# Mutations at the interface of a minibinder and a Rhizobium NUDIX hydrolase

The target is a NUDIX hydrolase from Rhizobium.

Target sequence: MSEAPGQAYLPNAAMLAAQGGYPALRPRDAATLLLLRRDQGKVQVLSGRRSGSHKFMPGVYVFPGGRRDPTDSRIVVSGTLAEAIARKLAYKSGPRMTQARMRALAVAAIRETYEEAGIAIGLPHGKLEAALPFTPNLSPLRLVGRAITPPGRSRRFDTRFFALFADEVNVDLTGLRPSAELDALEWVNVDEIGDLKMPGITLAILADIGAMLKISPELTVDLPVPFYYMRSGKFIREEI

Starting minibinder: SGEPMTEEQKDDLFWKLMRRINQAFPLFALLFHGDDERAEKLWEKFKKKFSHLKVKDFTEEELDELMRQMMELA

The two are predicted to dock like this:
């Protein structure tokens, strides 16, 4: 595993905490889904343009995602997370990373994809009282990244980046539609993003999945997963 | 090659440089994860520092130098 270049250009964690001036906050759980499709030898990922209602960085493309919600732990699921993924979710997550919380993170990625892009990953049902009109299927999920907001910031997130191949479980893509959160949707070649405006962490994860796909076209669950965080005054990229 | 850059052209250059930075220095991306305020401050510093730039086709060497200067603003 090679070290990422450029550490010398980064302020250390102590400098960032001092410059931020915010109390040490616990990061909030967040989950993001890289919805992949294979098309004529290319792998594409679904991205969405953040709507102009966001105050900063309108027109920037991101993956569907958001915070874990209390209701996510109560949603009934089909299929389970692979044991290897669960171990990676537990890594450096503290004693309160329960199996229920791990499932809720995976559910959040799928729920946010439905809310923001209209794509249901799971078995449809007609139960009007349920939080989602389908039973999420967790079995096709991979973990492809994790990033924690540095300390000293007004808001902090511990974001898990999941991925799945739409063709592997016959996801119905005809429901794809913009939303209040993502006002345009694009299928982007993983190896060729062109001039799209994307946040740096989105670009970093995209580059990582591109490299992972060259090693394992099926993104097998035993692949090392990039984990970006700060510790003891240093920015760290670790493989887990 | 002598015309001042519009705000849209500065925005395009900013994002071109951000993509270039993330390709060379992926740990830089963590500075802005979940922190739109810091990204906005960098954009404002970029506009101020590079207010003098004129429209041109930048060489790779010039892009590398602009990249380094932009990283120092963060």
């Amino acid at each position: 595993m090679s070290e990422a270049p450029g550490q010398a250009y980064l302020p250390n964690a102590a400098m960032l905490a001092a410059q931020g001036g915010y109390p040490a906050l616990r990061p909030r759980d967040a989950a993001t889904l890289l919805l992949l499709r294979r098309d004529q030898g290319k792998v594409q990922v679904l991205s969405g343009r953040r709507s102009g209602s966001h105050k900063f960085m309108p027109g920037v493309y991101v993956f569907p995602g958001g915070r874990r919600d209390p209701t996510d732990s109560r949603i009934v699921v089909s299929g389970t997370l692979a044991e290897a993924i669960a171990r990676k979710l537990a890594y450096k997550s503290g004693p309160r990373m329960t199996q229920a919380r791990m499932r809720a993170l995976a559910v959040a990625a799928i729920r946010e994809t439905y809310e923001e892009a209209g794509i249901a990953i799971g078995l449809p049902h007609g139960k009007l009282e349920a939080a989602l009109p389908f039973t999420p299927n967790l079995s096709p999920l991979r973990l492809v990244g994790r990033a924690i907001t540095p300390p000293g910031r007004s808001r902090r997130f511990d974001t898990r980046f999941f991925a799945l191949f739409a063709d592997e479980v016959n996801v119905d893509l005809t429901g794809l539609r913009p939303s209040a959160e993502l006002d345009a949707l694009e299928w982007v070649n993983v190896d060729e993003i062109g001039d799209l405006k994307m946040p740096g962490i989105t670009l970093a994860i995209l580059a990582d999945i591109g490299a992972m796909l060259k090693i394992s076209p099926e993104l097998t669950v035993d692949l090392p997963v990039p984990f970006y965080y700060m510790r003891s005054g240093k920015f760290i990229r670790e493989e887990i | 090659s002598g015309e001042p850059m519009t705000e849209e052209q500065k925005d395009d250059l900013f994002w071109k440089l951000m993509r270039r930075i993330n390709q060379a220095f992926p740990l830089f991306a963590l500075l802005f994860h979940g922190d739109d305020e810091r990204a906005e401050k960098l954009w404002e510093k970029f506009k101020k520092k590079f207010s003098h730039l004129k429209v041109k086709d930048f060489t790779e060497e010039e892009l590398d130098e602009l990249m380094r200067q932009m990283m120092e603003l963060a």

All structures and changes in binding described here are computed predictions, not measurements.

## The binder's first three helices

Round 1 tests R38Q. With this mutation in place, predicted binding is much weaker than for the starting design, which remains the current lead. Binder R38, in helix 3, rests against target R153 despite their shared positive charge, and glutamine keeps that contact without the repulsion. The local change does not explain the decline, although the binder also loses packing on target P5, L10 and P11.

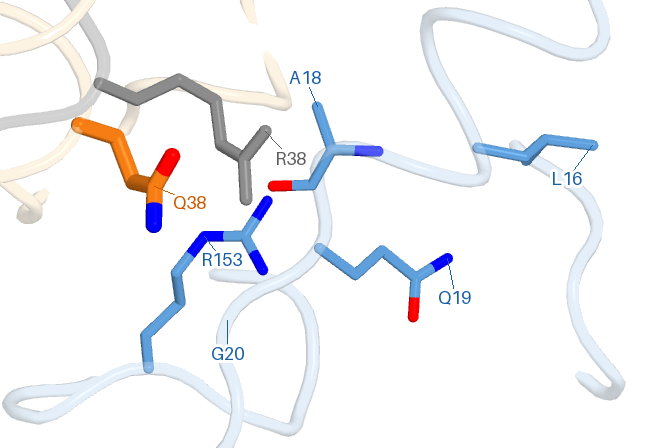
R38Q near target Q19 and R153, with the old side chain in gray, the new one in orange and target residues in blue. Each close-up shows one of several predicted models, with close polar atoms joined by dashes; some don't hold up in repeat predictions, and the text doesn't count them.

In round 2, the call for F28V is that modelled binding falls sharply. Binder F28, in helix 2, lies against target L10, whereas valine makes no stable contact. Binder L31 also leaves target P11. The smaller side chain probably cannot reach this hydrophobic stretch of loop.

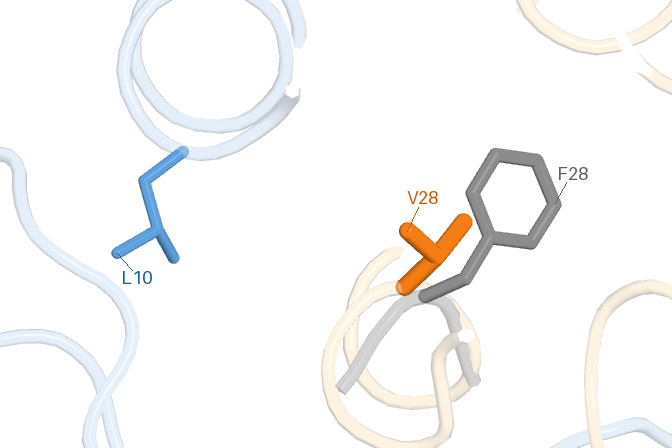
F28V beside target L10.

Round 3 introduces D11Y, and the complex is predicted to be tighter than with the current lead. Binder D11, in helix 1, forms a salt bridge with target K197. Tyrosine instead packs against target M57, P58 and K197 and hydrogen bonds to the P58 backbone. Binder D12 takes over the salt bridge, while binder F14 and W43 settle against M57. The ring appears to add nonpolar contact without sacrificing charge pairing. D11Y is carried forward.

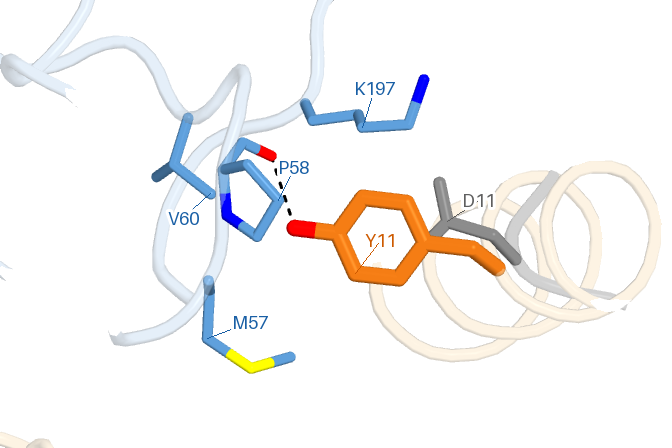
D11Y among target M57, P58, V60 and K197.

Round 4 applies R38Q to the new lead, and predicted binding goes down. Here binder R38 also hydrogen bonds to target Q19, while glutamine retains only the packing on target R153. The missing bond may contribute, but it cannot account for round 1, where it is absent from the outset.

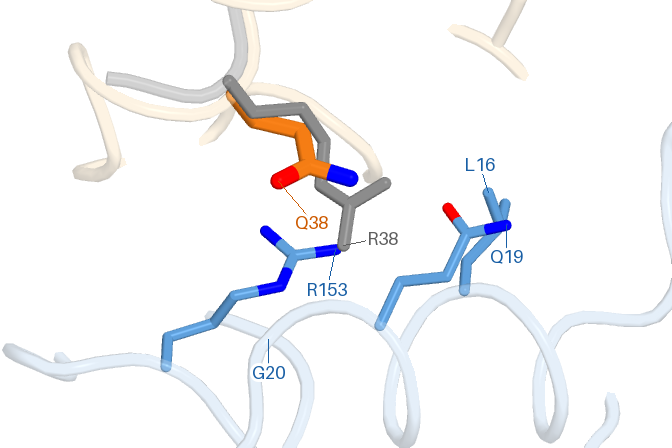
R38Q near target Q19 and R153.

## The loop after helix 2 and the adjoining helix 3

If the binder undergoes H33F, as in round 5, its complex is expected to form far less readily. Binder H33 fits against target A147, I148, T149 and I201, with hydrogen bonds to T159 and the A147 backbone, and its own backbone bonds to T149. Phenylalanine loses all of this and lies against target P199 and G200 instead. The site seems to require a ring that can hydrogen bond.

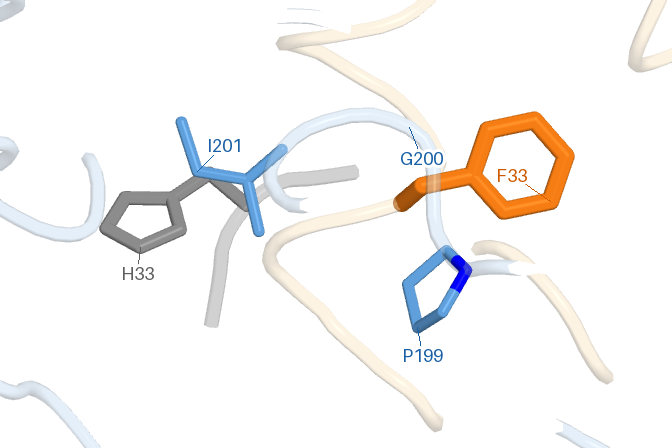
H33F near target P199, G200 and I201, with the previous binder laid onto the new pose.

With E40P in round 6, the current lead is predicted to be the better binder by a wide margin. Binder E40, in helix 3, only grazes target F56 and M57. Proline holds no lasting contact, the binder shifts on the target, and its R38 comes away from target R153. Proline may distort the helix, although the loss of glutamate itself could also matter.

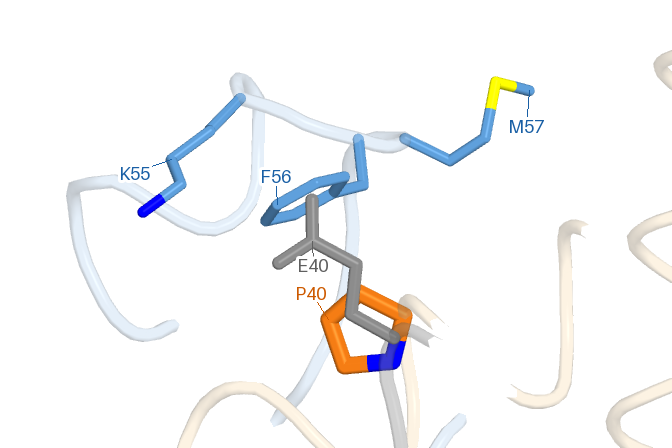
E40P beside target K55, F56 and M57.

Round 7 tests E40K, and with it in place, predicted binding is much weaker. No reliable bound arrangement emerges, so the lysine's contacts are unknown. Both substitutions at this position remove a negative charge near target K55, which suggests that the acid matters more than its light contacts imply.

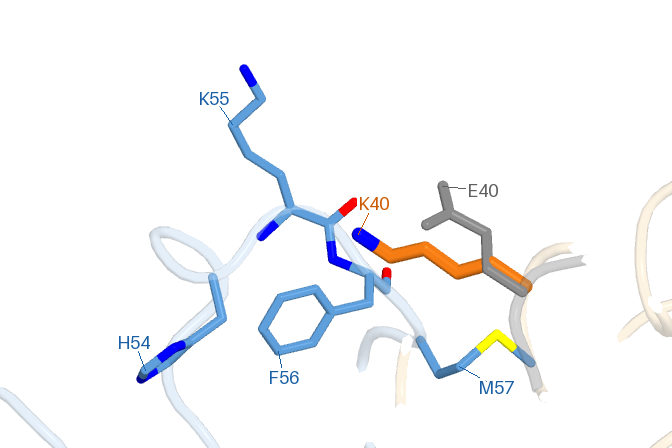
E40K near target K55, F56 and M57, with the variant laid onto the earlier design's pose.

## Helix 1 and the start of helix 3

For Y11G in round 8, the call is a large drop in computed binding. Glycine gives up the tyrosine's packing on target M57 and P58 and its hydrogen bond, and merely brushes target K197. The lost ring is the likely cause, and glycine may also loosen helix 1.

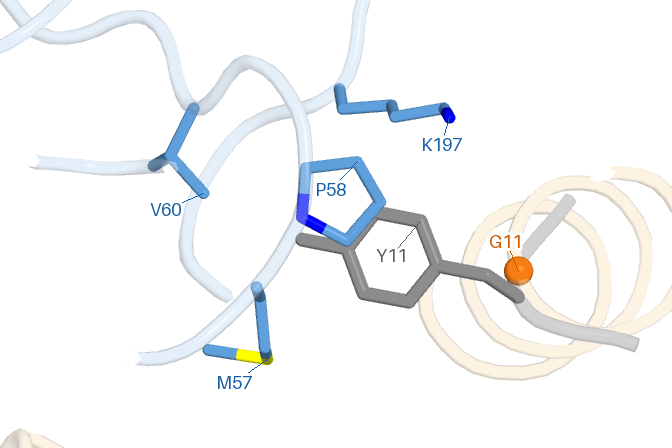
Y11G among target M57, P58, V60 and K197.

Round 9 introduces R19W, and the complex is predicted to be far looser. Binder R19, in helix 1, lies along target I193 and L203 and hydrogen bonds to the backbone of target D195 and L196. The variant cannot be placed with confidence. A rigid indole is plausibly a poor substitute for a flexible chain tipped with hydrogen bond donors.

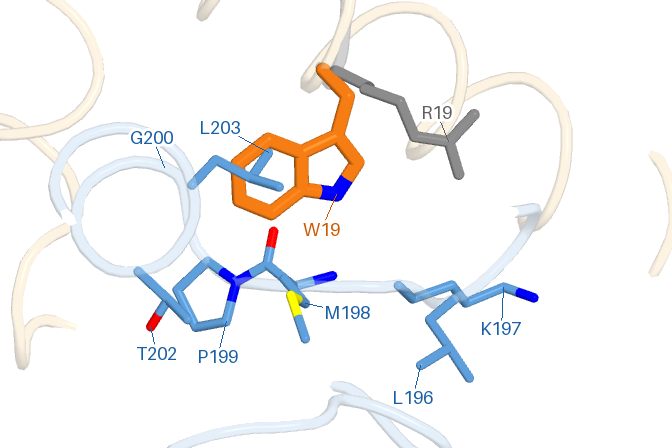
R19W near target L196, K197 and L203, with the variant laid onto the earlier design's pose.

Round 10 makes E37L, and modelled binding goes down steeply. Binder E37, in helix 3, has only marginal contact with target Y22 and S154, and leucine has none that persists. These contacts explain little, though binder F14 and W43 also lose their hold on target M57.

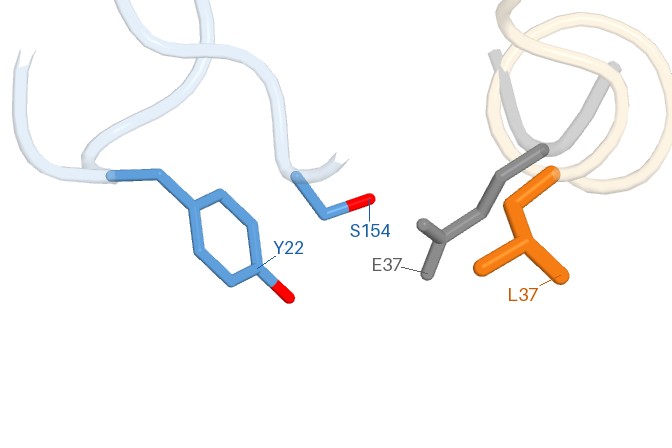
E37L near target Y22 and S154.

If the binder undergoes D35L, in round 11, the complex is expected to form much less readily. Binder D35, in the loop before helix 3, forms a salt bridge with target R153. The leucine variant yields no trustworthy placement, so the cause is uncertain, but a hydrocarbon side chain cannot supply that charge pairing.

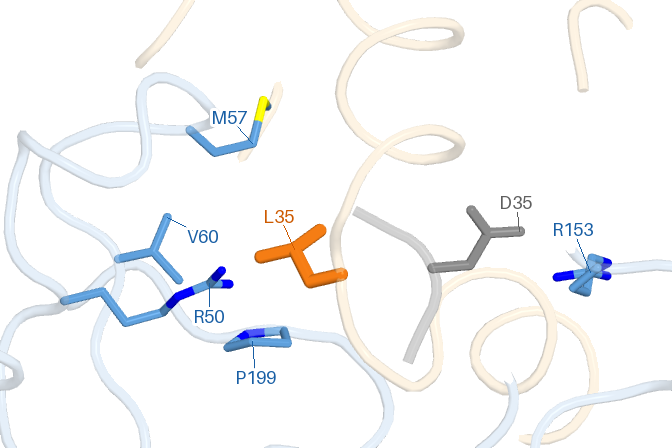
D35L near target R50 and R153, with the variant laid onto the earlier design's pose.

With Y11S in round 12, the current lead is predicted to remain the better binder. Serine hydrogen bonds to target K197 but loses the tyrosine's contacts with target M57 and P58, and binder F14 also leaves M57. The bond may be why serine costs less than glycine. Aspartate, glycine and serine all trail tyrosine, consistent with a need for its broad packing surface.

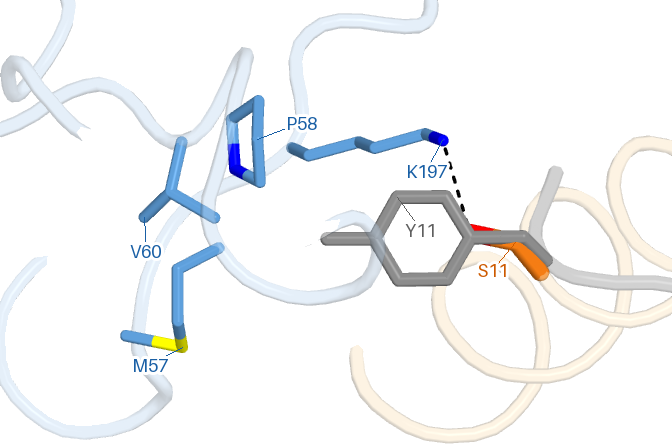
Y11S among target M57, P58, V60 and K197.

## The target's N-terminal loop and R153

Round 13 tests R68A, and with it in place, predicted binding is much weaker. Binder R68, in helix 4, packs against and hydrogen bonds to target Y9, which alanine does not reach. Other contacts rearrange, with binder F14 and W43 leaving target M57. The long polar side chain may help steady the wider interface.

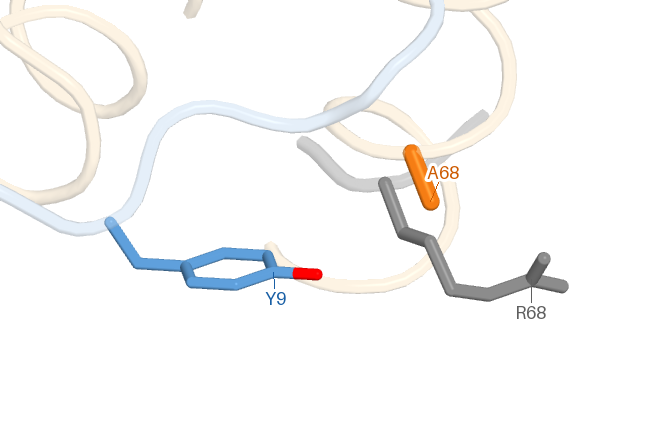
R68A beside target Y9.

In round 14, the call for F25N is that computed binding rises. Binder F25, in the loop before helix 2, rests on target G6. Asparagine instead packs against target L10 and P11, and binder M71 regains a contact with target Y9. The smaller residue may let the target's N-terminal loop fit more closely. F25N joins D11Y in the current lead.

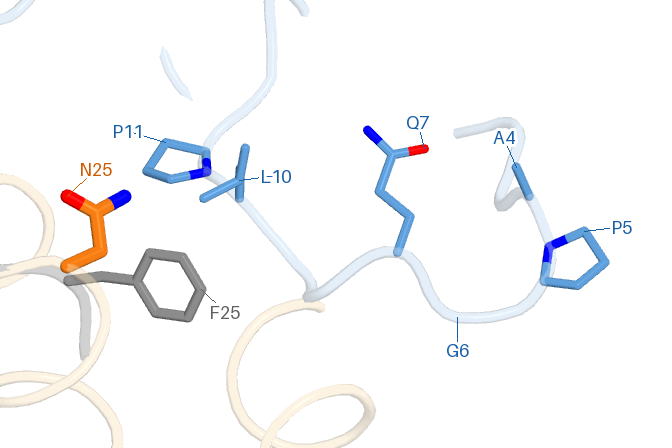
F25N near target G6, L10 and P11.

Round 15 applies R38Q to this lead, and the complex is predicted to be looser. Glutamine removes the like-charge pairing with target R153 and packs against that residue. The contacts again give no clear reason for the decline.

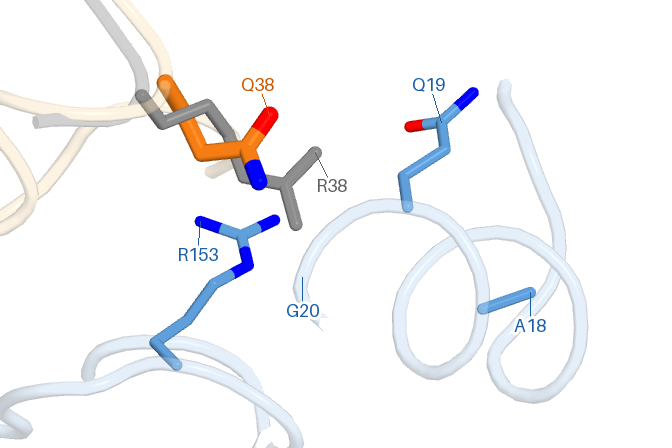
R38Q near target Q19 and R153.

Round 16 tries R38N, and modelled binding goes down sharply. The shorter asparagine scarcely reaches target R153, and binder M71 loses target Y9. Arginine, glutamine and asparagine rank in order of length, so reach may matter more here than charge repulsion.

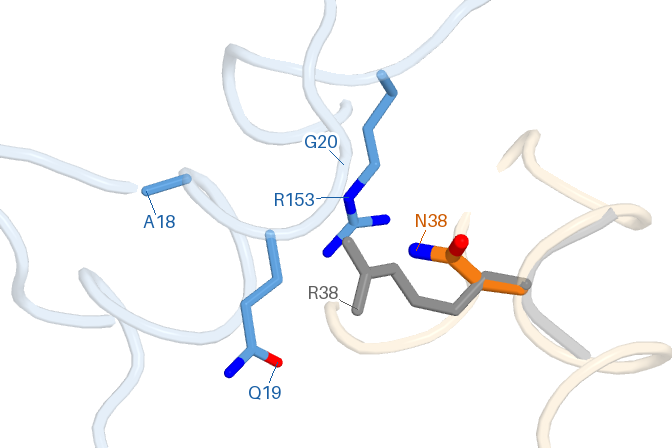
R38N near target Q19 and R153.

If the binder undergoes F28W, in round 17, the complex is expected to form about as readily as before. In the current lead, binder F28 only skims target P11, while tryptophan packs against it. Together with the valine result, this suggests that a large aromatic suits the position and further bulk adds little. The lead keeps F28.

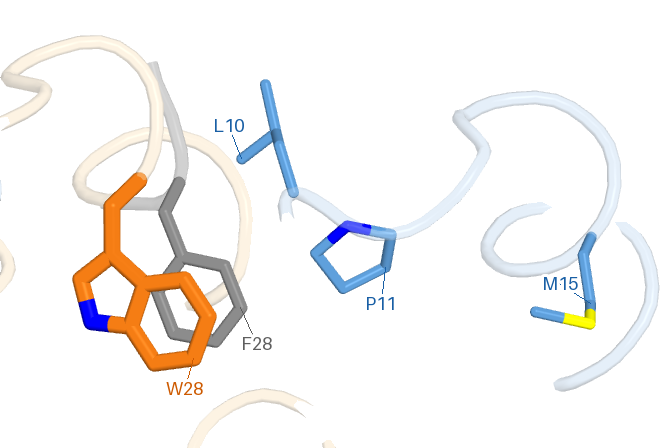
F28W near target L10, P11 and M15.

With R68F in round 18, the current lead is predicted to be the better binder. Phenylalanine does not maintain the arginine's packing on target Y9, and binder R19 trades its salt bridge with target D195 for a hydrogen bond to the target G194 backbone. Neither alanine nor phenylalanine holds Y9, which points to arginine's reach and polar tip.

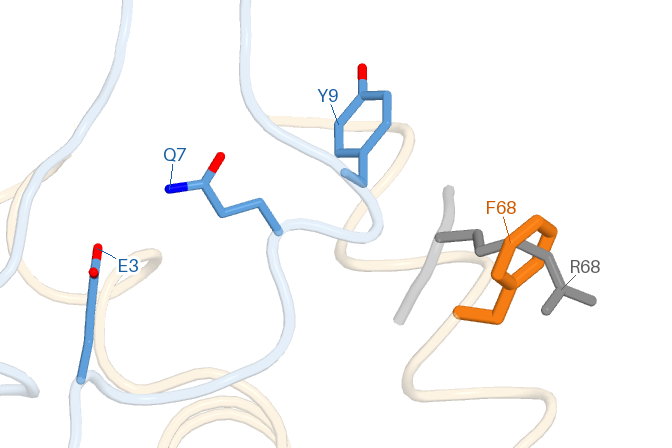
R68F near target Q7 and Y9.

## The resulting interface

The best design carries D11Y and F25N. Its interface is modelled with confidence, and it is predicted to bind far better than the starting design.

Final minibinder: SGEPMTEEQKYDLFWKLMRRINQANPLFALLFHGDDERAEKLWEKFKKKFSHLKVKDFTEEELDELMRQMMELA

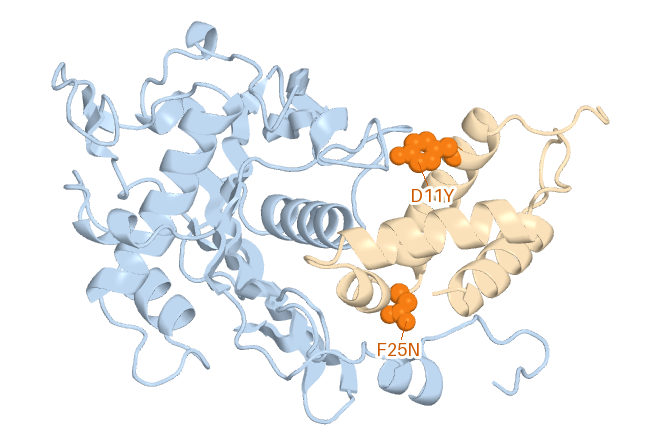
The final complex, with the target in pale blue, the binder in pale orange and side chains that differ from the start as orange spheres.

On helix 1, the predictions favor tyrosine at binder position 11, covering target M57, P58 and K197, and arginine at 19, bonding to the backbone of target D195 and L196. They favor histidine at binder position 33, where it finds hydrogen bond partners in target A147 and T159. Binder W15 packs near target M57 and K197, L27 and L30 cover target Y228 and F235, and D36 pairs with target R50 and K55, although these positions remain untested.

Along the target's N-terminal loop, the predictions prefer asparagine to phenylalanine at binder position 25, a large aromatic at 28 and arginine at 68. Around target R153, F56 and M57, they favor keeping the binder's acidic D35, E37 and E40, together with R38.

The changes to avoid, by these predictions, are shrinking binder positions 11, 28 or 68, replacing its polar contact residues with hydrophobic ones, and putting proline or lysine at 40. A faint contact or an apparent charge clash is not enough to mark a residue as dispensable.